# Shaping a minibinder for ribosomal protein eL27

A methionine juts from a strand of eL27, a protein of the large ribosomal subunit in bony vertebrates, offering a greasy foothold on a surface rich in lysine and arginine. A 72-residue minibinder is modelled against this site. All structures here are predicted, and every effect described comes from a computed assessment of the interface, not from a measurement.

Target sequence: MGKFMKPGKVVMVLAGRYAGRKAVIVKNIDDGTTDRPYSHALVAGIDRYPRKVTTTMGKKKIAKRSKIKAFVKVFNYNHLMPTRYSVDIPLDKTVVNKDVFRDPALKRKARREAKVKFEERYKTGKNKWFFQKLRSDCNQINK

Starting binder: GVHFSEEFLMALYYLMMNPETLPEFERKHGDIMERYFPEELAMLRKAYKERDEKMFERAMYQVVDKIMPPPE

The two are predicted to dock like this:
Amino acid sequence: MGKFMKPGKVVMVLAGRYAGRKAVIVKNIDDGTTDRPYSHALVAGIDRYPRKVTTTMGKKKIAKRSKIKAFVKVFNYNHLMPTRYSVDIPLDKTVVNKDVFRDPALKRKARREAKVKFEERYKTGKNKWFFQKLRSDCNQINK
Amino acid sequence: GVHFSEEFLMALYYLMMNPETLPEFERKHGDIMERYFPEELAMLRKAYKERDEKMFERAMYQVVDKIMPPPE
């Protein structure tokens, strides 16, 4: 039953501030916890997607367009739609974990770790689907 | 564009995790499935009857792919 929610799986957020955005499972918690007695997952996702780049662009323009704004958040499984895609982006689990939500400074560091690792992966050209913004008119989530 | 309710999307996820609930899912959402995902519904019905977990999963991901089409 947990085969769809594993670390590295790409999911689409279905509700809340980040509805319609893609994220990757960092840690799945199939049986819940005392604080959250339901299946939930820590995800790291893309809030602002990088812009398209071409081989004819200069290095400065490519660097500017390659910036990513990341988010980290805990979601109930019911607010995540698993996709057939997975990524192997190595996020430092000592930085990106559930404990960061107790301290705004730790949360900012976790977002930066995700941002850095996402930008590094984007620049390699791997996992292109993860970094491409989906068309909003095809992926709308109703309230 | 096509809009799917949060309730339908959550029911779709529940079906993916619990294939045995297909008859209940069809009673509530069969009209949506016939209208937008007729091929996948046929695959789901066959996979349910034959207890073919791989075909069921394949059909569910085809639905997901149609809800989340590739980038422009």

At the start, binder helices 1 and 4 surround that methionine, the target's M81, while the binder's end loops meet the target's C-terminal stretch. Each round applies one or more swaps to the running best.

## Round 1: F4T and D65E

Binder F4, in the opening loop, shares a backbone hydrogen bond with target N142, and D65 on helix 4 forms a salt bridge with target R84. Do F4T and D65E make this binder stickier?

No, it is predicted to be less sticky, and the starting design stays. The variant has no reliable placement on the target, so the loss of the ring cannot be separated from the lengthening of the acid.

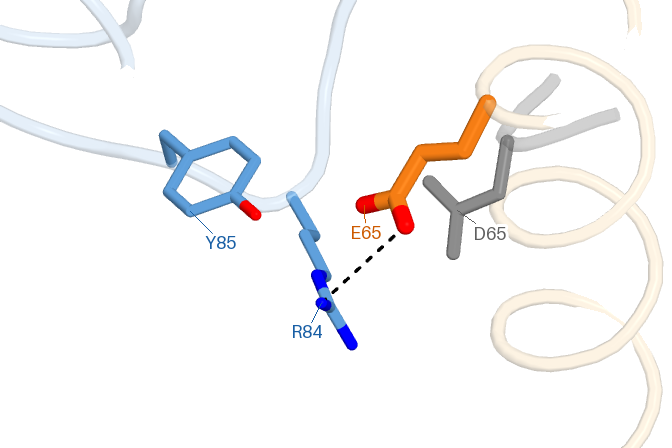
D65E beside target R84 and Y85, with the old side chain gray, the new one orange and target residues blue. Only one of the repeated predictions is pictured each time, with dashes for its possible hydrogen bonds; the text counts only contacts that most of the models share.

## Round 2: L9V and D65Q

L9 on helix 1 nestles among target L14, M81 and I141, while binder D65 pairs with target R84. May I ask whether L9V and D65Q are bad news for binding?

Yes, very bad news in the prediction, and both are dropped. No dependable bound structure emerges. Valine has less reach and glutamine lacks the charge for a salt bridge, so either could contribute.

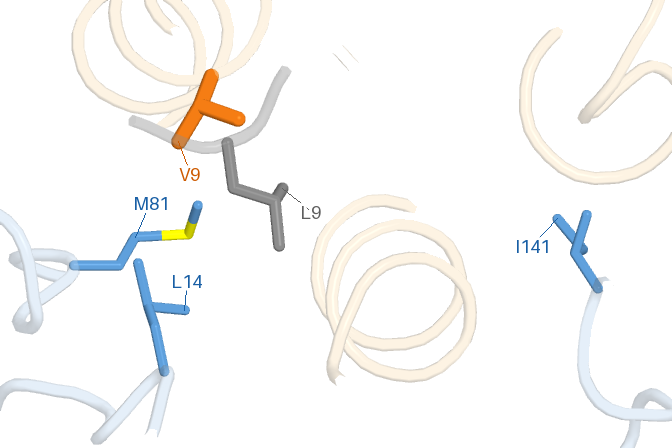
L9V among target L14, M81 and I141.

## Round 3: M68F and P71E

In the binder's tail, M68 rests against target M12 and T83, and P71 against target W129 and Q132. Is M68F with P71E a neutral change for binding?

No, it is computed to be beneficial, and both swaps enter the running best. F68 contacts target M12 and L134, while E71 lies along target K133 and R135, making a backbone hydrogen bond with the lysine. The ring may fill a hydrophobic hollow, and replacing proline frees a backbone NH, but neither swap is tested alone.

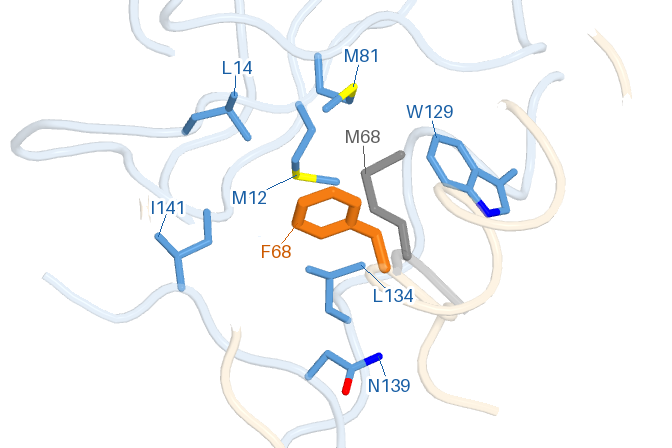
M68F with target M12, L134 and I141 nearby.

## Round 4: V2E, L9A and E57Q

V2 in the opening loop grazes target N139 and Q140, binder L9 touches target L14, and E57 on helix 4 leans on target F4. Put plainly, do V2E, L9A and E57Q help or harm?

They harm predicted binding severely and are discarded. The binder's position becomes uncertain. Alanine may leave a gap where leucine sat, though the other swaps could share the blame.

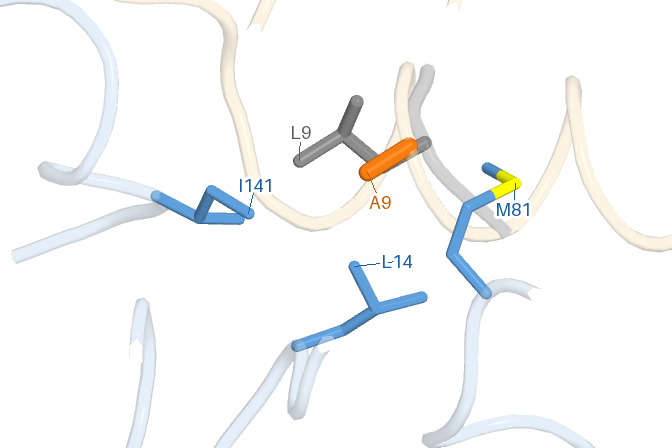
L9A facing target L14, M81 and I141.

## Round 5: P70F

P70 in the binder's tail touches target Q132. Does P70F make the binder stickier?

No, it is modelled as about equally sticky, so proline stays. The ring reaches target M12, K22, W129, K133 and L134, but helix 1 gives up some contact with target N78, H79 and M81. Gains at the tail may be offset by losses along the helix.

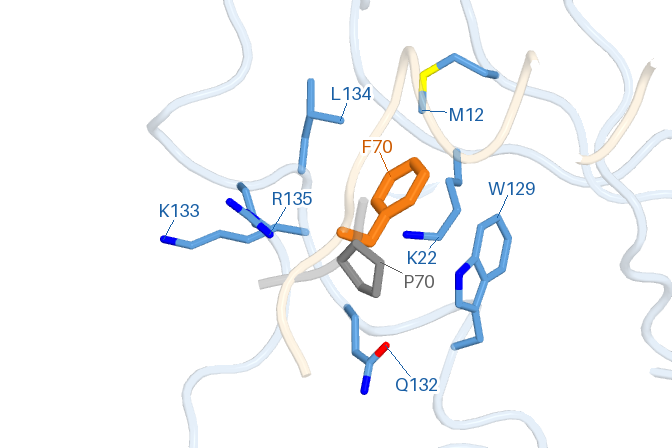
P70F near target M12, K22, W129 and L134.

## Round 6: P70Y

If you don't mind my asking, is P70Y, which replaces the same proline beside target Q132, bad news for binding?

No, the prediction is neither good nor bad, and the running best stands. Tyrosine meets target M12, K22, W129 and L134, while the binder shifts and helix 1 loses contacts with target L14, H79 and M81. A ring here again seems to trade one grip for another.

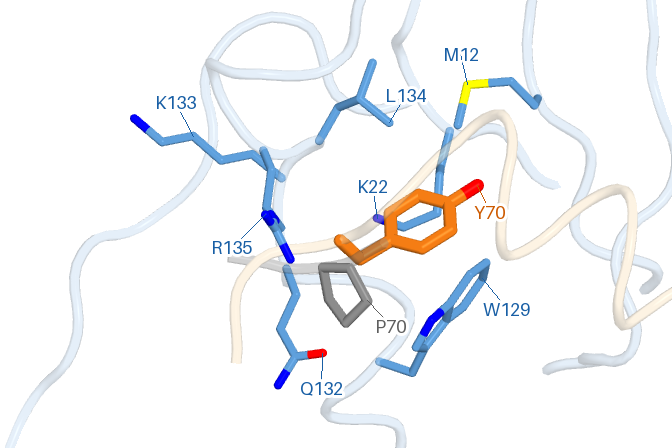
P70Y near target M12, K22, W129 and L134.

## Round 7: E53D and Y61M

On helix 4, E53 just brushes target K3, while Y61 lies against target F4, T83 and R84 and hydrogen-bonds to target K9. Is E53D with Y61M a neutral change?

No, it is predicted to be highly detrimental and is set aside. No trustworthy arrangement of the complex remains. Methionine has neither tyrosine's flat face nor its hydroxyl, making Y61M the likelier cause, though this is an inference.

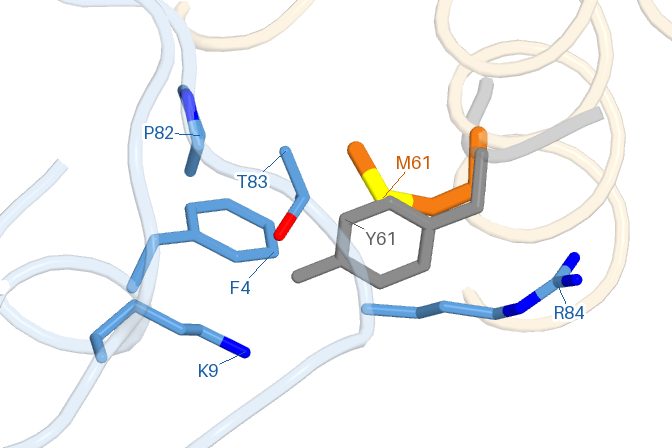
Y61M amid target F4, K9, T83 and R84.

## Round 8: V2N

Binder V2 only skims target N139 and Q140. Can you tell me plainly whether V2N helps or harms binding?

Neither, really, according to the prediction, and valine is kept. Asparagine skims the same residues, suggesting that this position at the rim contributes little.

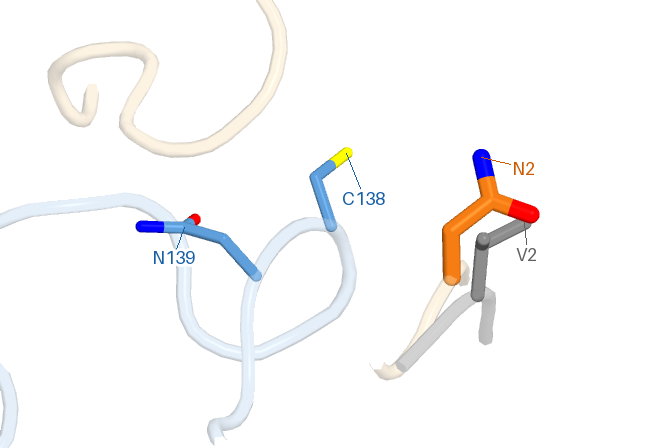
V2N beside target C138 and N139.

## Round 9: Y61R, K66R and P70A

Binder Y61 sits among target F4, K9, T83 and R84. K66 on the same helix has no lasting partner, and P70 in the tail touches target Q132. Do Y61R, K66R and P70A make the binder stickier?

No, it is expected to be far less sticky, and none is retained. The new contacts cannot be read reliably. Arginine at position 61 would bring positive charge close to target K9 and R84, a plausible but unproven source of trouble.

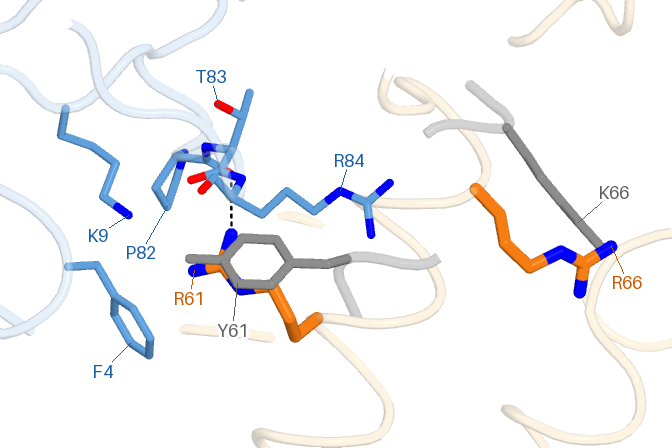
Y61R and K66R with target F4, K9 and R84.

## Round 10: F4I and E6D

In the running best, binder F4 shares a backbone hydrogen bond with target Q140, and E6 on helix 1 touches target A15. Might I ask whether F4I and E6D are bad news?

Yes, they are bad news for computed binding, and both are left behind. I4 touches target I141 but lacks the backbone bond, and the shorter D6 finds no steady partner. Helix 1 also loses contacts with target H79 and M81. These losses apparently outweigh a new salt bridge from binder E53 to target K3.

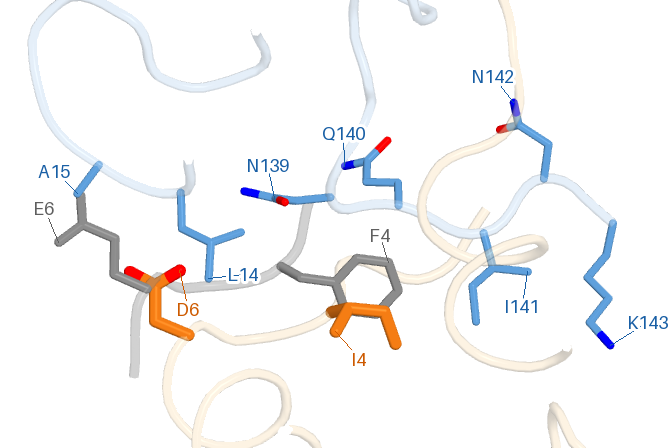
F4I and E6D near target A15, Q140 and I141.

## Round 11: E53M and E57G

On helix 4, E53 lies at the edge of reach of target K3, and E57 rests on target F4. Are E53M and E57G neutral as far as binding goes?

No, they are strongly detrimental in the prediction and are not kept. The binder cannot be placed with confidence. Glycine removes a contacting side chain and tends to loosen helices, and the pair strips negative charge from beside a basic target. Any of these could matter.

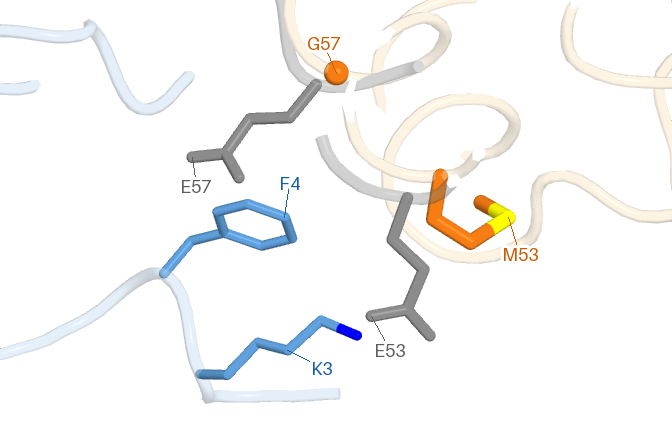
E57G and E53M opposite target K3 and F4.

## Round 12: F4Y, R58E and E72D

Binder F4 bonds through its backbone to target Q140, R58 on helix 4 has no stable contact, and the binder's last residue, E72, grazes target R135. In plain terms, do F4Y, R58E and E72D help or harm?

They help predicted binding greatly, and all three join the running best. Y4 touches target I141, E58 forms a salt bridge with target R84, and D72 gains a backbone hydrogen bond with target K52. Turning a like charge into an opposite one near that arginine is an attractive explanation, but the credit belongs to the set.

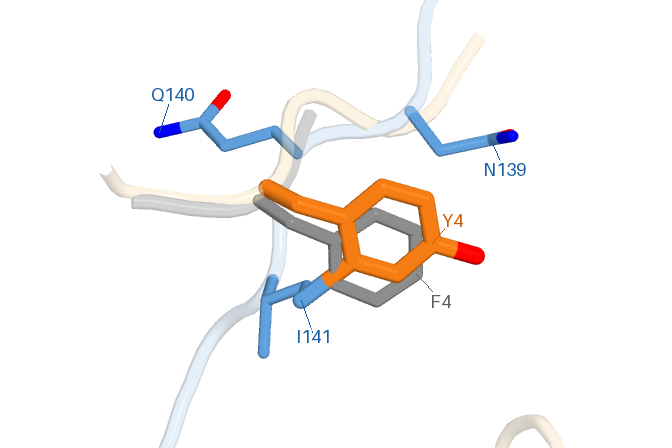
F4Y alongside target N139, Q140 and I141.

## Round 13: Y13V

Y13 on helix 1 spreads across target M5, Y77, N78, M81 and P82. Does Y13V make the binder stickier?

Yes, it is predicted to be stickier, and valine is carried forward. V13 touches only target M81, but binder L9 now reaches that methionine too, and binder M17 reaches target M5. The smaller side chain may let the helix settle more snugly, even though binder P69 loses a backbone bond to target R135.

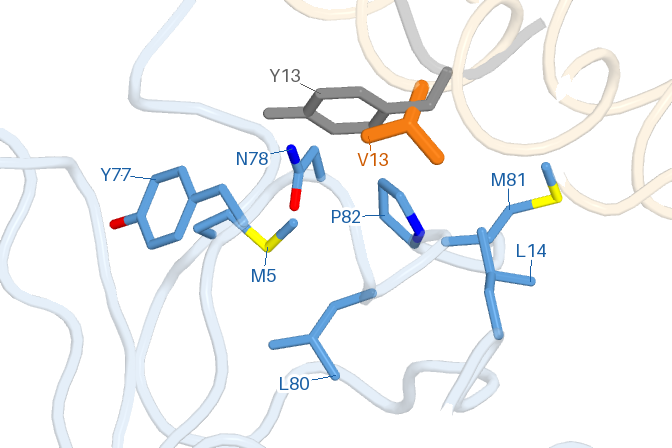
Y13V with target M5, Y77, N78, M81 and P82.

## Round 14: L9T, N18M and E71Q

Binder L9 contacts target L14, M81 and I141. In the binder's loops, N18 brushes target M1 and E71 lies against target R135. May I ask if L9T, N18M and E71Q are bad news?

Yes, modelled binding suffers, so the running best is unchanged. T9 scarcely reaches its hydrophobic neighbours, M18 has no steady contact, and binder F68 parts from target I141, although Q71 gains a backbone bond with target K133. A small polar threonine in a greasy patch is a reasonable suspect.

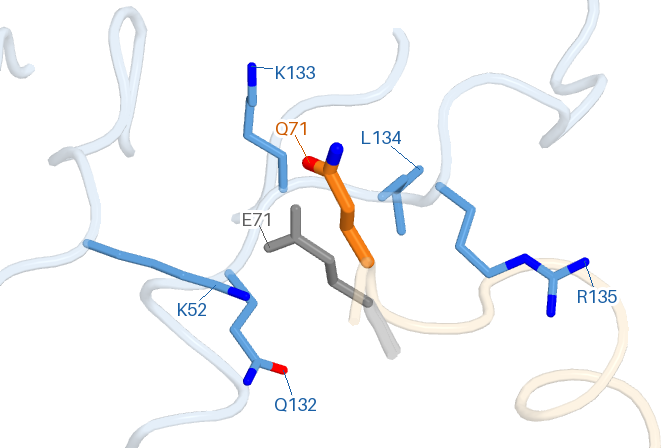
E71Q near target K133 and R135.

## Round 15: H3D and Y61W

H3 in the opening loop touches target Q140, while binder Y61 contacts target F4, T83 and R84 and hydrogen-bonds to target K9. Is H3D with Y61W a neutral change?

No, it is computed to be detrimental, and both are dropped. D3 still touches target Q140. W61 keeps tyrosine's other neighbours and adds target P82, but loses the bond to target K9. That loss may outweigh new polar contacts elsewhere, though H3D cannot be cleared.

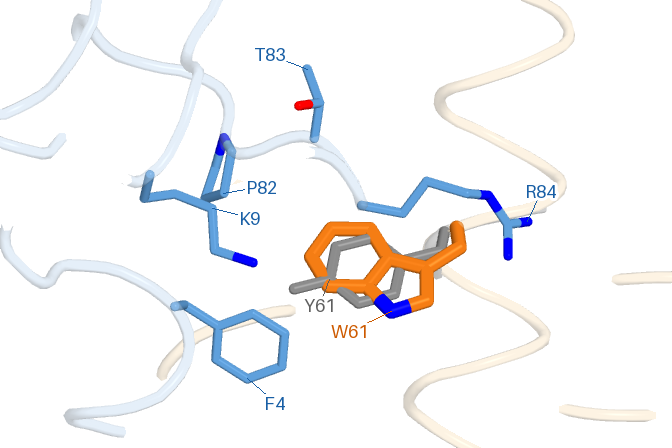
Y61W amid target F4, K9, P82, T83 and R84.

## Round 16: L9V

Binder L9 still sits among target L14, M81 and I141. Plainly, does L9V on its own help or harm?

Neither, really: predicted binding is about the same, and leucine stays. Valine holds target L14 and I141 but lets go of M81, while the binder's opening loop gains contacts with target N139, Q140 and N142. This points toward D65Q as the problem in round 2, although the surrounding design has since changed.

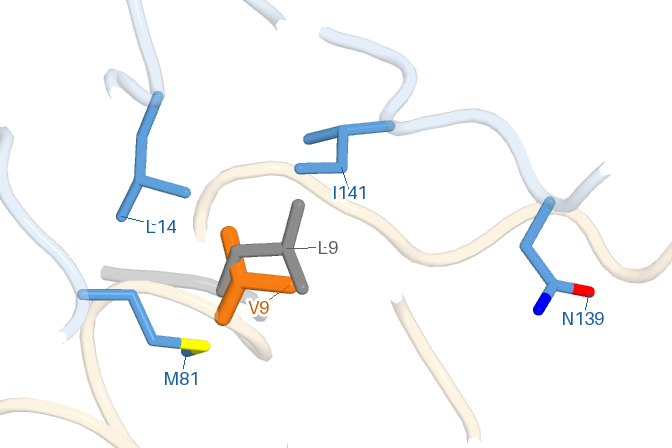
L9V beside target L14, M81, N139 and I141.

## Round 17: Y4L and E71V

Binder Y4 touches target N139 and makes a backbone hydrogen bond with it, while E71 in the tail rests on target R135. Do Y4L and E71V make the binder stickier?

No, it is expected to be about equally sticky, and neither is adopted. L4 stays against target N139 without the bond, V71 moves to target Q132, and binder P70 leaves target W129. The end loops seem able to rearrange at little cost.

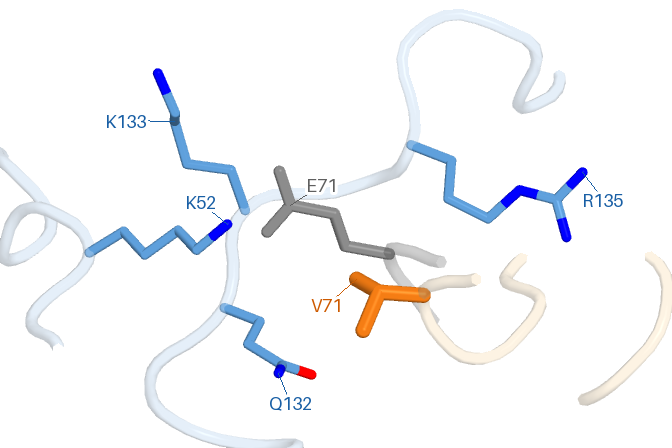
E71V near target Q132 and R135.

## Which design comes out on top?

The best is the design from round 13, which carries F4Y, Y13V, R58E, M68F, P71E and E72D. It is predicted to bind far better than the start, with a confidently modelled interface.

Final binder: GVHYSEEFLMALVYLMMNPETLPEFERKHGDIMERYFPEELAMLRKAYKERDEKMFEEAMYQVVDKIFPPED

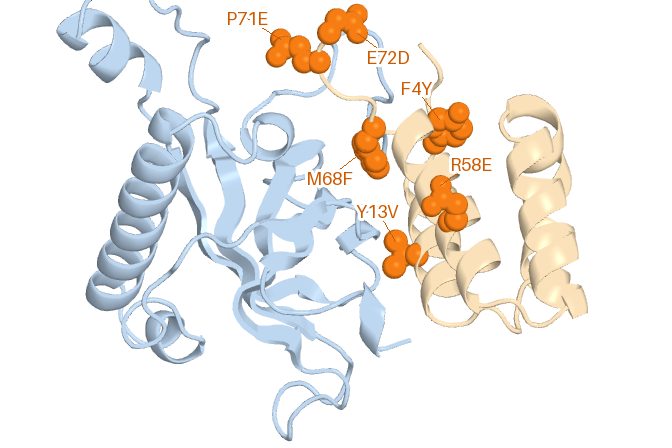
The final complex, with the target pale blue, the binder pale orange and side chains that differ from the start as orange spheres.

## What does this target want from a binder?

The predictions favor a compact hydrophobic face around target M81, built from binder L9, L12, V13 and V64, with binder M16 and M17 covering target F4 and P82. Valine beats tyrosine at position 13, the only gain traced to a single swap. Position 9 takes leucine or, in the final setting, valine; variants containing alanine or threonine there fare worse.

On helix 4, they favor tyrosine at 61, whose ring lies against the target and whose hydroxyl can reach target K9. Around it belong acids: binder E58 and D65 for target R84, binder E53 for target K3, and binder E57 beside target F4. Every variant that replaces binder E57, Y61 or D65 loses ground, always alongside other swaps, so those replacements are best avoided.

In the tail, the predictions favor phenylalanine at 68, against target M12 and L134, and acids at 71 and 72, though these arrive in groups and the charge at 71 appears dispensable. Aromatic rings at 70 add local contacts without improving predicted binding.